# Mutating a nanobody against a Quinella protein-tyrosine-phosphatase

The target, a protein-tyrosine-phosphatase from unclassified Quinella (possibly a single domain of it): MVKILFVCSGNTGRSPMAQFVMQKLIDDAGLSGKISVASAASKPTEGGKLHEGIAAKLREENIPYGEHTARQITPADYAENNLIICMDAGNVEQVKAIVGGDPDEKISMILDKDIPWDKNGFATTYADILRGCQALLKKLRM

The starting nanobody, numbered sequentially along its chain rather than by an antibody scheme: QVQLVETGGGLVQPGGSLRLSCTASGFTIVSKAMTWYRQAPGKQRELVAVINGRSGRANYTDSVRGRFTISRDNTKNMVYLQMNSLKPEDTAVYYCNVLLSDSWGQGTQVTVSS

Predicted structure:
Amino acid sequence: MVKILFVCSGNTGRSPMAQFVMQKLIDDAGLSGKISVASAASKPTEGGKLHEGIAAKLREENIPYGEHTARQITPADYAENNLIICMDAGNVEQVKAIVGGDPDEKISMILDKDIPWDKNGFATTYADILRGCQALLKKLRM
Amino acid sequence: QVQLVETGGGLVQPGGSLRLSCTASGFTIVSKAMTWYRQAPGKQRELVAVINGRSGRANYTDSVRGRFTISRDNTKNMVYLQMNSLKPEDTAVYYCNVLLSDSWGQGTQVTVSS
């Protein structure tokens, strides 16, 4: 499988949303034996859960999601994943510092712009994450 | 200029083996995740295997895991796919590429038939 790790600062909002959205896209395309997804934080809040506003948006869009607990990205995650996809430029810099650089050139942003954490903008956040996940899946299928 | 040339395809009986080669030019592969894809007639191109750059860690789709081995030789700028225990459903044109690249070579035909 191609292994993809989505990263945001806290791993309670943007990156778990990306994980669940991408998982649905993978499942709908019949690619669950070929692509795997997970998420992690560059600076987690210990014990953090999926943000309720994010969960509500996922339910509204009929995106399945499971139990989620925020976790710190590690150097082992760098070794195990083929792609590490960040939500903003700050995530990219934090991840590089944590894992010791990017010698495999696998760390990038989901879009060519930041997807900020915005507690009042979950519709915009979802639209941006969906667009990024769709573009990523298209590249993986081509 | 990325250029990838796939070789080593052919006709083989079920249960047989083939080794595919991919020669890269115009860039060095040492830091790049490299892939093998395949495309059967009338189907979309599908992922088969991926190998990370400097770490060399490999991953496979479930349908080929345990039968196929992706490897790399960074000094020769080459990627390989060792295919064992071949089945008729492995019949396809096989392509190598840089992960996420849309710049495809001609591929090499693998036909598994009795």
């Amino acid at each position: 499988m191609v292994k993809i790790l989505f990263v945001c600062s806290g791993n309670t909002g943007r990156s778990p949303m990306a994980q669940f959205v991408m998982q649905k896209l993978i499942d709908d395309a019949g690619l669950s034996g070929k692509i795997s997804v997970a998420s992690a934080a560059s600076k987690p809040t210990e014990g953090g859960k999926l943000h309720e506003g994010i969960a509500a948006k996922l339910r509204e869009e009929n995106i399945p999601y499971g139990e989620h607990t925020a976790r710190q990205i590690t150097p082992a995650d760098y070794a195990e994943n083929n792609l590490i996809i960040c939500m903003d430029a700050g995530n990219v810099e934090q991840v590089k510092a944590i894992v010791g650089g990017d010698p495999d050139e696998k760390i990038s942003m989901i879009l060519d712009k930041d997807i900020p954490w915005d507690k009042n903008g979950f519709a915009t956040t979802y639209a941006d994450i969906l667009r990024g996940c769709q573009a990523l899946l298209k590249k993986l299928r081509m | 200029q990325v250029q990838l040339v796939e070789t080593g395809g052919g006709l083989v009986q079920p249960g047989g083996s083939l080794r595919l080669s991919c020669t890269a030019s115009g860039f060095t592969i040492v830091s790049k995740a490299m892939t093998w894809y395949r495309q059967a007639p009338g189907k979309q191109r599908e992922l088969v295997a991926v190998i990370n750059g400097r770490s060399g860690r490999a991953n496979y789709t479930d349908s080929v895991r345990g039968r196929f081995t992706i490897s790399r030789d960074n000094t020769k700028n080459m990627v390989y796919l060792q295919m064992n225990s071949l089945k008729p459903e492995d019949t396809a044109v096989y392509y190598c590429n840089v992960l996420l690249s849309d710049s495809w070579g001609q591929g090499t035909q693998v036909t598994v038939s009795s």

Every structure and outcome described here was computed, and none was measured in a laboratory.

## 1. L99F

Variant L99F was predicted to lower affinity sharply relative to the starting design, which remained the template. In the binder's CDR3, L99 had rested against L83 on a target strand. Phenylalanine kept that contact and also reached the target's V2, N82 and L140.

Binder R57 gained a hold on target A79, but other binder residues gave ground: V50 left V2, L100 left L136, and N52 lost its hydrogen bond to the N81 backbone. The ring probably crowded a surface that its neighbours already covered well.

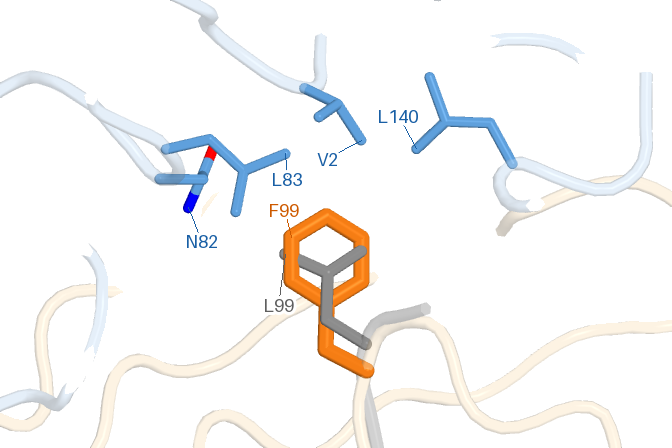
Close-up of L99F with target V2, N82, L83 and L140, showing the old side chain in gray, the new one in orange and the target's residues in blue. In every panel, a dashed line is a polar contact in that particular model; the text follows the consensus of the predictions, so the two can differ.

## 2. R54E + L100D

What R54E + L100D produced was far weaker predicted binding, and the pair was discarded. In CDR2, R54 had lain against target P103 and hydrogen-bonded to the P103–D104 loop. In CDR3, L100 had nestled among target L83 and the helix residues L136, K139 and L140.

The candidate could not be placed reliably on the target. Glutamate near acidic D104 and aspartate on a largely nonpolar patch were both plausible causes, and their effects could not be separated.

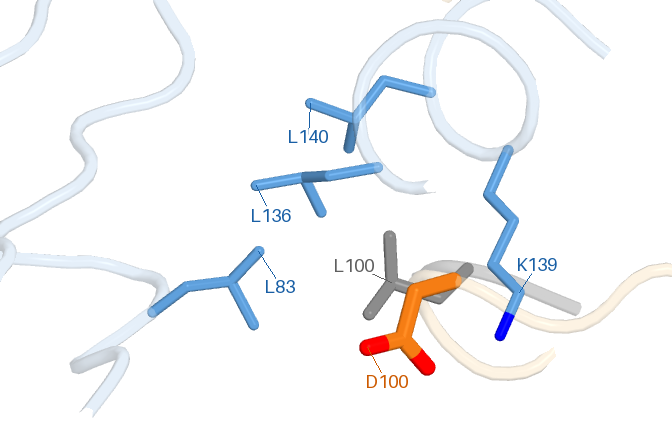
Close-up of L100D with target L83, L136, K139 and L140.

## 3. L100P

Carrying L100P, the modelled complex appeared much less stable than the template's, and the mutation was dropped. Leucine's contacts with target L83, L136, K139 and L140 gave way to an uncertain binding arrangement. Proline has a shorter reach and restricts the backbone, so it may have left the patch uncovered, distorted CDR3, or both.

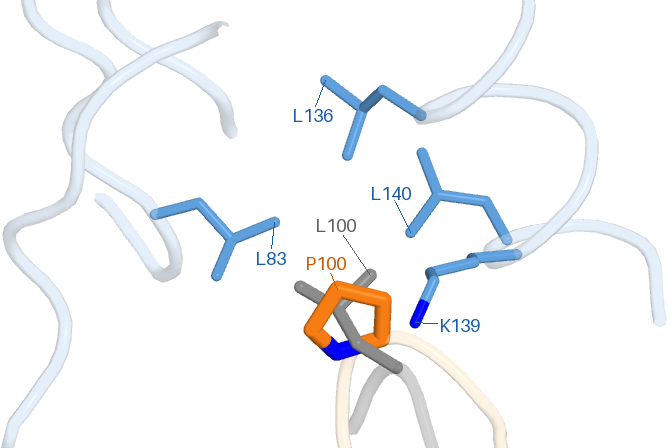
Close-up of L100P with target L83, L136, K139 and L140.

## 4. N59S + L100F

N59S + L100F greatly weakened predicted binding, so the template stood. In CDR2, N59 had touched target M1 and K3 and hydrogen-bonded to N82, while L100 had occupied the patch around target L140. No dependable pose emerged for the candidate. Phenylalanine may have been too bulky despite being nonpolar, although the serine could also have contributed.

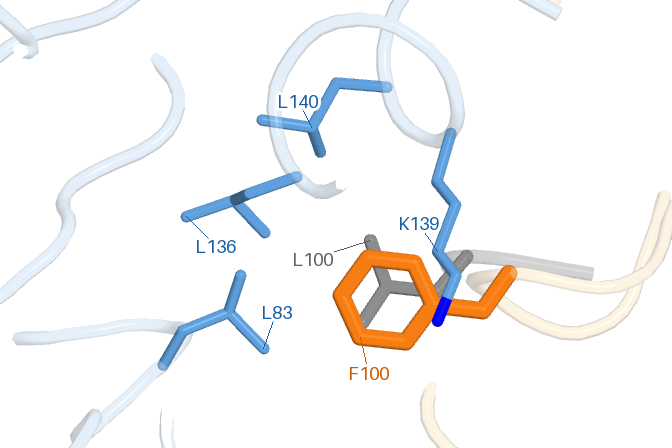
Close-up of L100F with target L83, L136, K139 and L140.

## 5. N59G

When the binder underwent N59G, its complex was predicted to form more readily, and this candidate became the template. Glycine gave up asparagine's contact with target K3 and its hydrogen bond to N82, and only grazed M1. Meanwhile, binder framework residue L47 came to rest against target K34.

The asparagine had apparently cost more than its contacts repaid. Removing it may have let the binder settle more comfortably against the target's N-terminus.

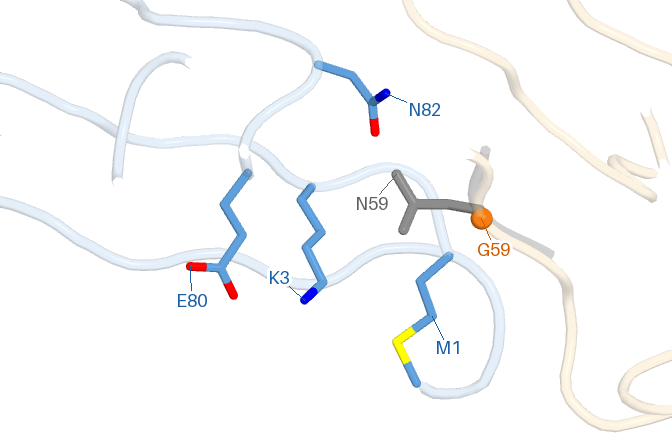
Close-up of N59G with target M1, K3, E80 and N82.

## 6. R54G + G59N

Variant R54G + G59N was computed to have much lower affinity than the template and was set aside. G54 preserved the backbone hydrogen bond to target D104 but lost arginine's contact with P103. The restored N59 leaned on target M1, and binder L47 parted from target K34. Undoing the glycine at 59 probably accounted for some of the decline, but the share due to R54G was unknown.

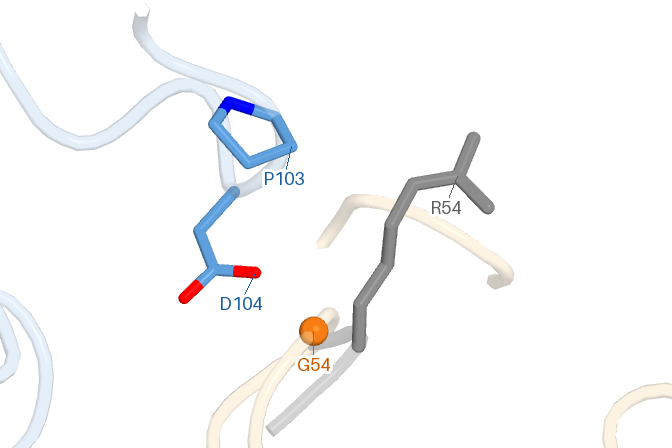
Close-up of R54G with target P103 and D104.

## 7. G59E

G59E produced markedly weaker binding in the prediction, and glycine was retained. Where G59 had only brushed target M1, glutamate lay against K3 and formed a salt bridge with it. However, binder E46 and L47 lost their packing against target K34, and N52 lost a hydrogen bond to the target's A79 backbone. Making room for the side chain seemed to disturb more than the charge pair could repay.

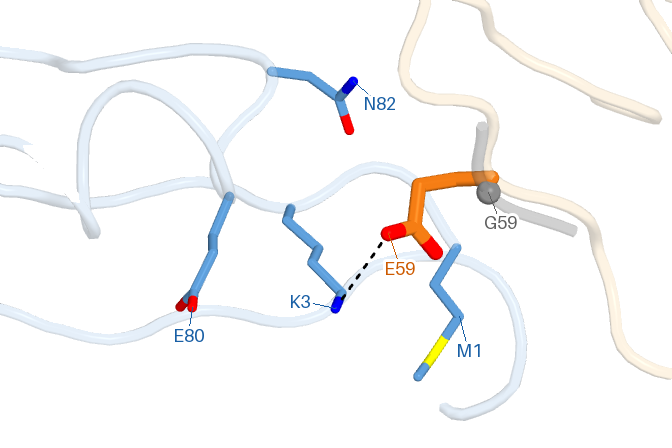
Close-up of G59E with target M1, K3, E80 and N82.

## 8. S31Q + D102N

With S31Q + D102N, the predicted complex appeared less stable than the template's, and neither mutation was kept. In CDR1, S31 had both touched and hydrogen-bonded to target E105, whereas the longer glutamine only touched it. In CDR3, D102 had contacted target M142, but asparagine found no lasting partner. Either loss could have explained the outcome.

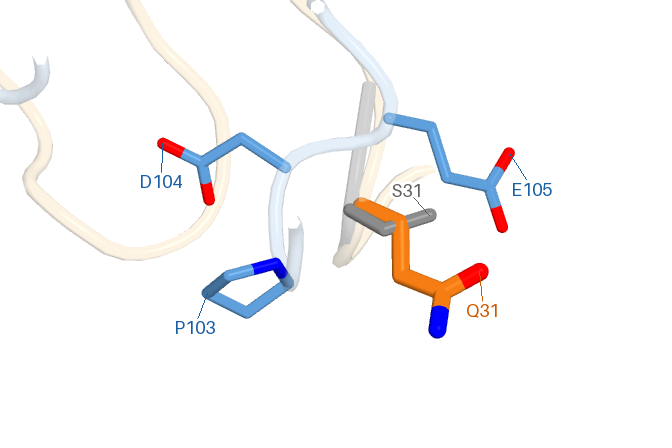
Close-up of S31Q with target P103, D104 and E105.

## 9. R54S + A58P

R54S + A58P strengthened predicted binding, and both mutations entered the template. S54 gave up arginine's contact with target P103 but kept the backbone hydrogen bond to D104 and added one from its hydroxyl. Nearby, binder S55 moved against target A79 and bonded to its backbone, while S31 lost its hold on target E105.

Neither alanine nor proline at CDR2 position 58 made steady contact with the target. Serine may have suited the aspartate, and proline may have stiffened the binder, but neither could be credited alone.

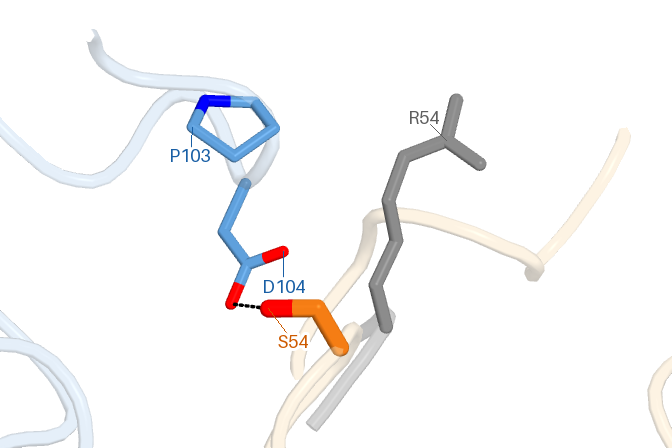
Close-up of R54S with target P103 and D104.

## 10. V50I

Once the binder underwent V50I, its complex was expected to form far less readily, so valine stayed. At this CDR2 position, isoleucine met the same target residues as valine, V2 and N82. Around it, binder L47 lost contact with target K34, and N52 no longer nestled against N82. These modest changes did not fully explain so large a decline, but they suggested a space too tight for another carbon.

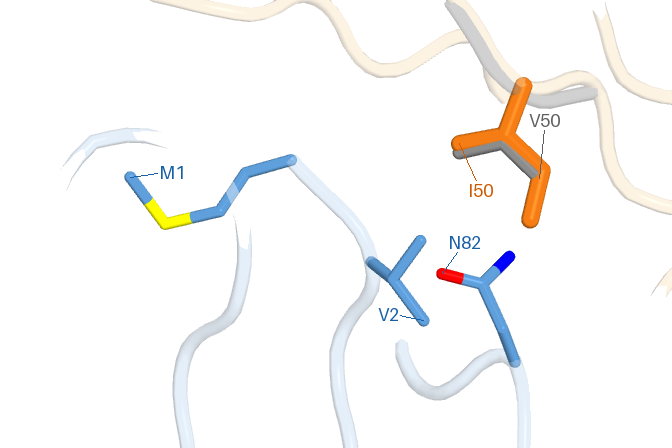
Close-up of V50I with target M1, V2 and N82.

## 11. S54G + R57Y

Variant S54G + R57Y was predicted to roughly preserve affinity, and the template was unchanged. G54 lost serine's side-chain hydrogen bond to target D104 while keeping the backbone one. Also in CDR2, Y57 lay against target E80 as arginine had, without placing a positive charge near target K3. The two mutations may each have mattered little, or a small loss may have offset a small gain.

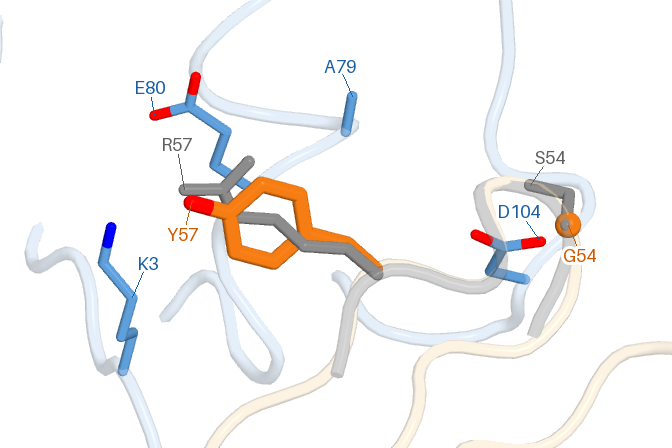
Close-up of S54G + R57Y with target K3, A79, E80 and D104.

## 12. R57K

R57K left predicted binding essentially unaltered, and arginine was retained. Lysine maintained the contact with target E80, added a salt bridge to it and avoided the close approach to K3. That this apparently better charge arrangement brought no clear benefit suggested a tolerant position.

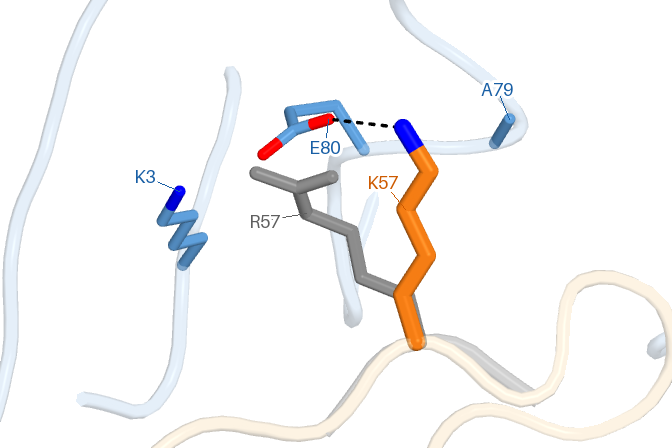
Close-up of R57K with target K3, A79 and E80.

## 13. A33V

Carrying A33V, the computed complex appeared more stable than the template's, and the candidate took its place. In CDR1, alanine had made no consistent target contact, whereas valine reached target K106, whose long hydrocarbon stem can accommodate a nonpolar neighbour.

Binder Y37 also settled against target L140, the G53 backbone hydrogen-bonded to D104, and R57 formed a salt bridge with E80. Binder L47 and N52 lost their packing against K34 and N82, respectively. Valine probably filled a gap and helped seat the adjacent CDR2.

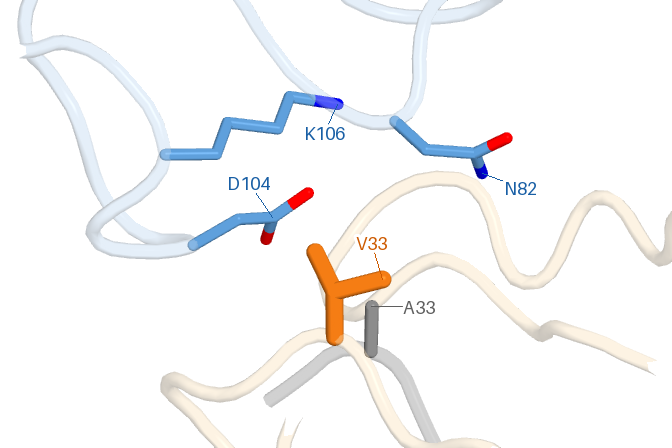
Close-up of A33V with target N82, D104 and K106.

## 14. V50Y

V50Y severely weakened predicted binding and was not adopted. Valine had fitted against target V2 and N82, but the tyrosine candidate yielded no trustworthy pose. Together with the isoleucine result, this pointed to a strict size limit at position 50.

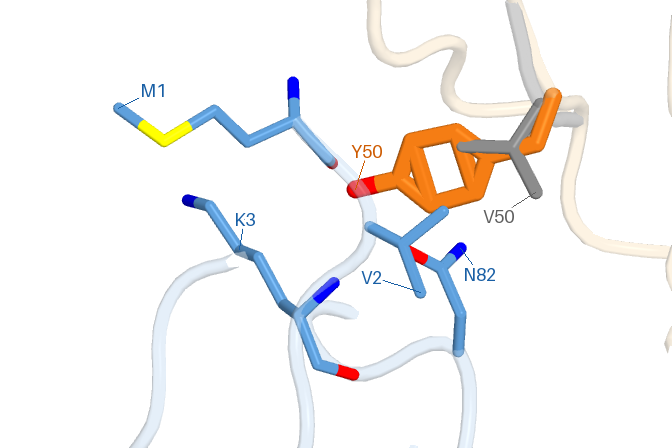
Close-up of V50Y, with the variant laid onto the earlier design's pose, beside target M1, V2, K3 and N82.

## 15. L100A

When the binder underwent L100A, its complex was predicted to form much less readily, and leucine was kept. Alanine lost the contacts with target L83, L136 and L140 and only skimmed K139. Binder L99 reached L140, but R57 lost its salt bridge to target E80. Because alanine introduces neither charge nor proline's rigidity, the result suggested that filling this patch mattered in itself.

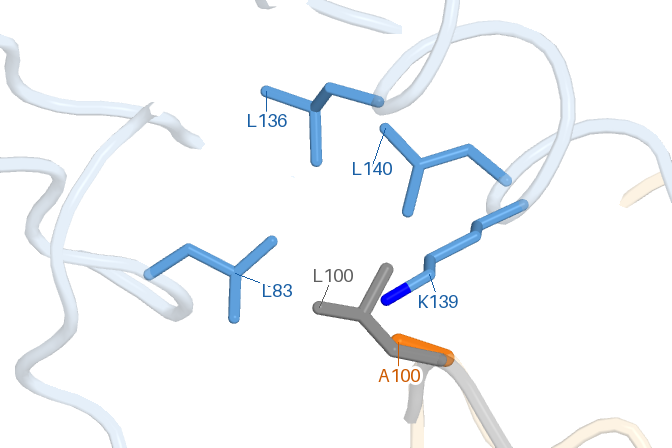
Close-up of L100A with target L83, L136, K139 and L140.

## The final design and what the target wants

The best design came from candidate 13 and carried A33V + R54S + A58P + N59G. It was predicted to bind far better than the starting nanobody, with a confidently modelled interface.

Its sequence: QVQLVETGGGLVQPGGSLRLSCTASGFTIVSKVMTWYRQAPGKQRELVAVINGSSGRPGYTDSVRGRFTISRDNTKNMVYLQMNSLKPEDTAVYYCNVLLSDSWGQGTQVTVSS

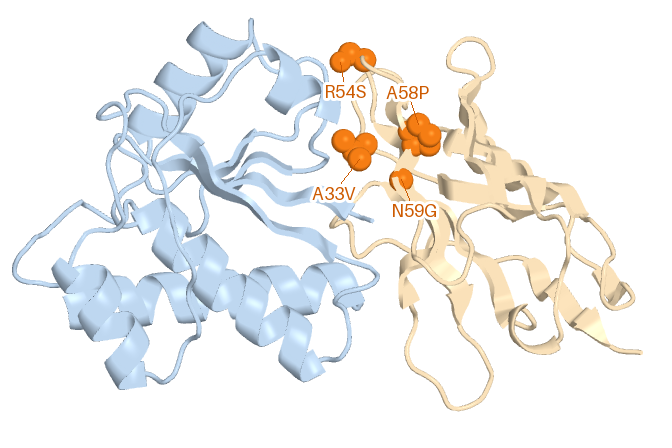
The whole final complex, with the target in pale blue, the binder in pale orange and the side chains that differ from the start as orange spheres.

The predictions favored a closely fitted nonpolar core: binder L100 among target L83, L136, K139 and L140, L99 against N82 and L83, and V50 against V2 and N82. They also favored valine at 33 to reach target K106, and glycine at 59 to leave room near M1 and K3.

Around that core, the preferred design bonded binder N52 to target A79, N81 and N82, and the backbone at 53 and 54 to D104. Serine at 54 and proline at 58 were favored as a pair, while 57 accepted arginine, lysine or, alongside G54, tyrosine. Salt bridges from binder K32 to target E105 and from E46 to K34, and framework contacts from Y37, Q44 and W104 to target L140–M142, were present in both the starting and final designs, though these residues were never varied.

The predictions argued against enlarging 50 or 99, replacing the leucine at 100, or putting asparagine or glutamate at 59. They did not reward a new ring contact or salt bridge when it came at the expense of the surrounding fit.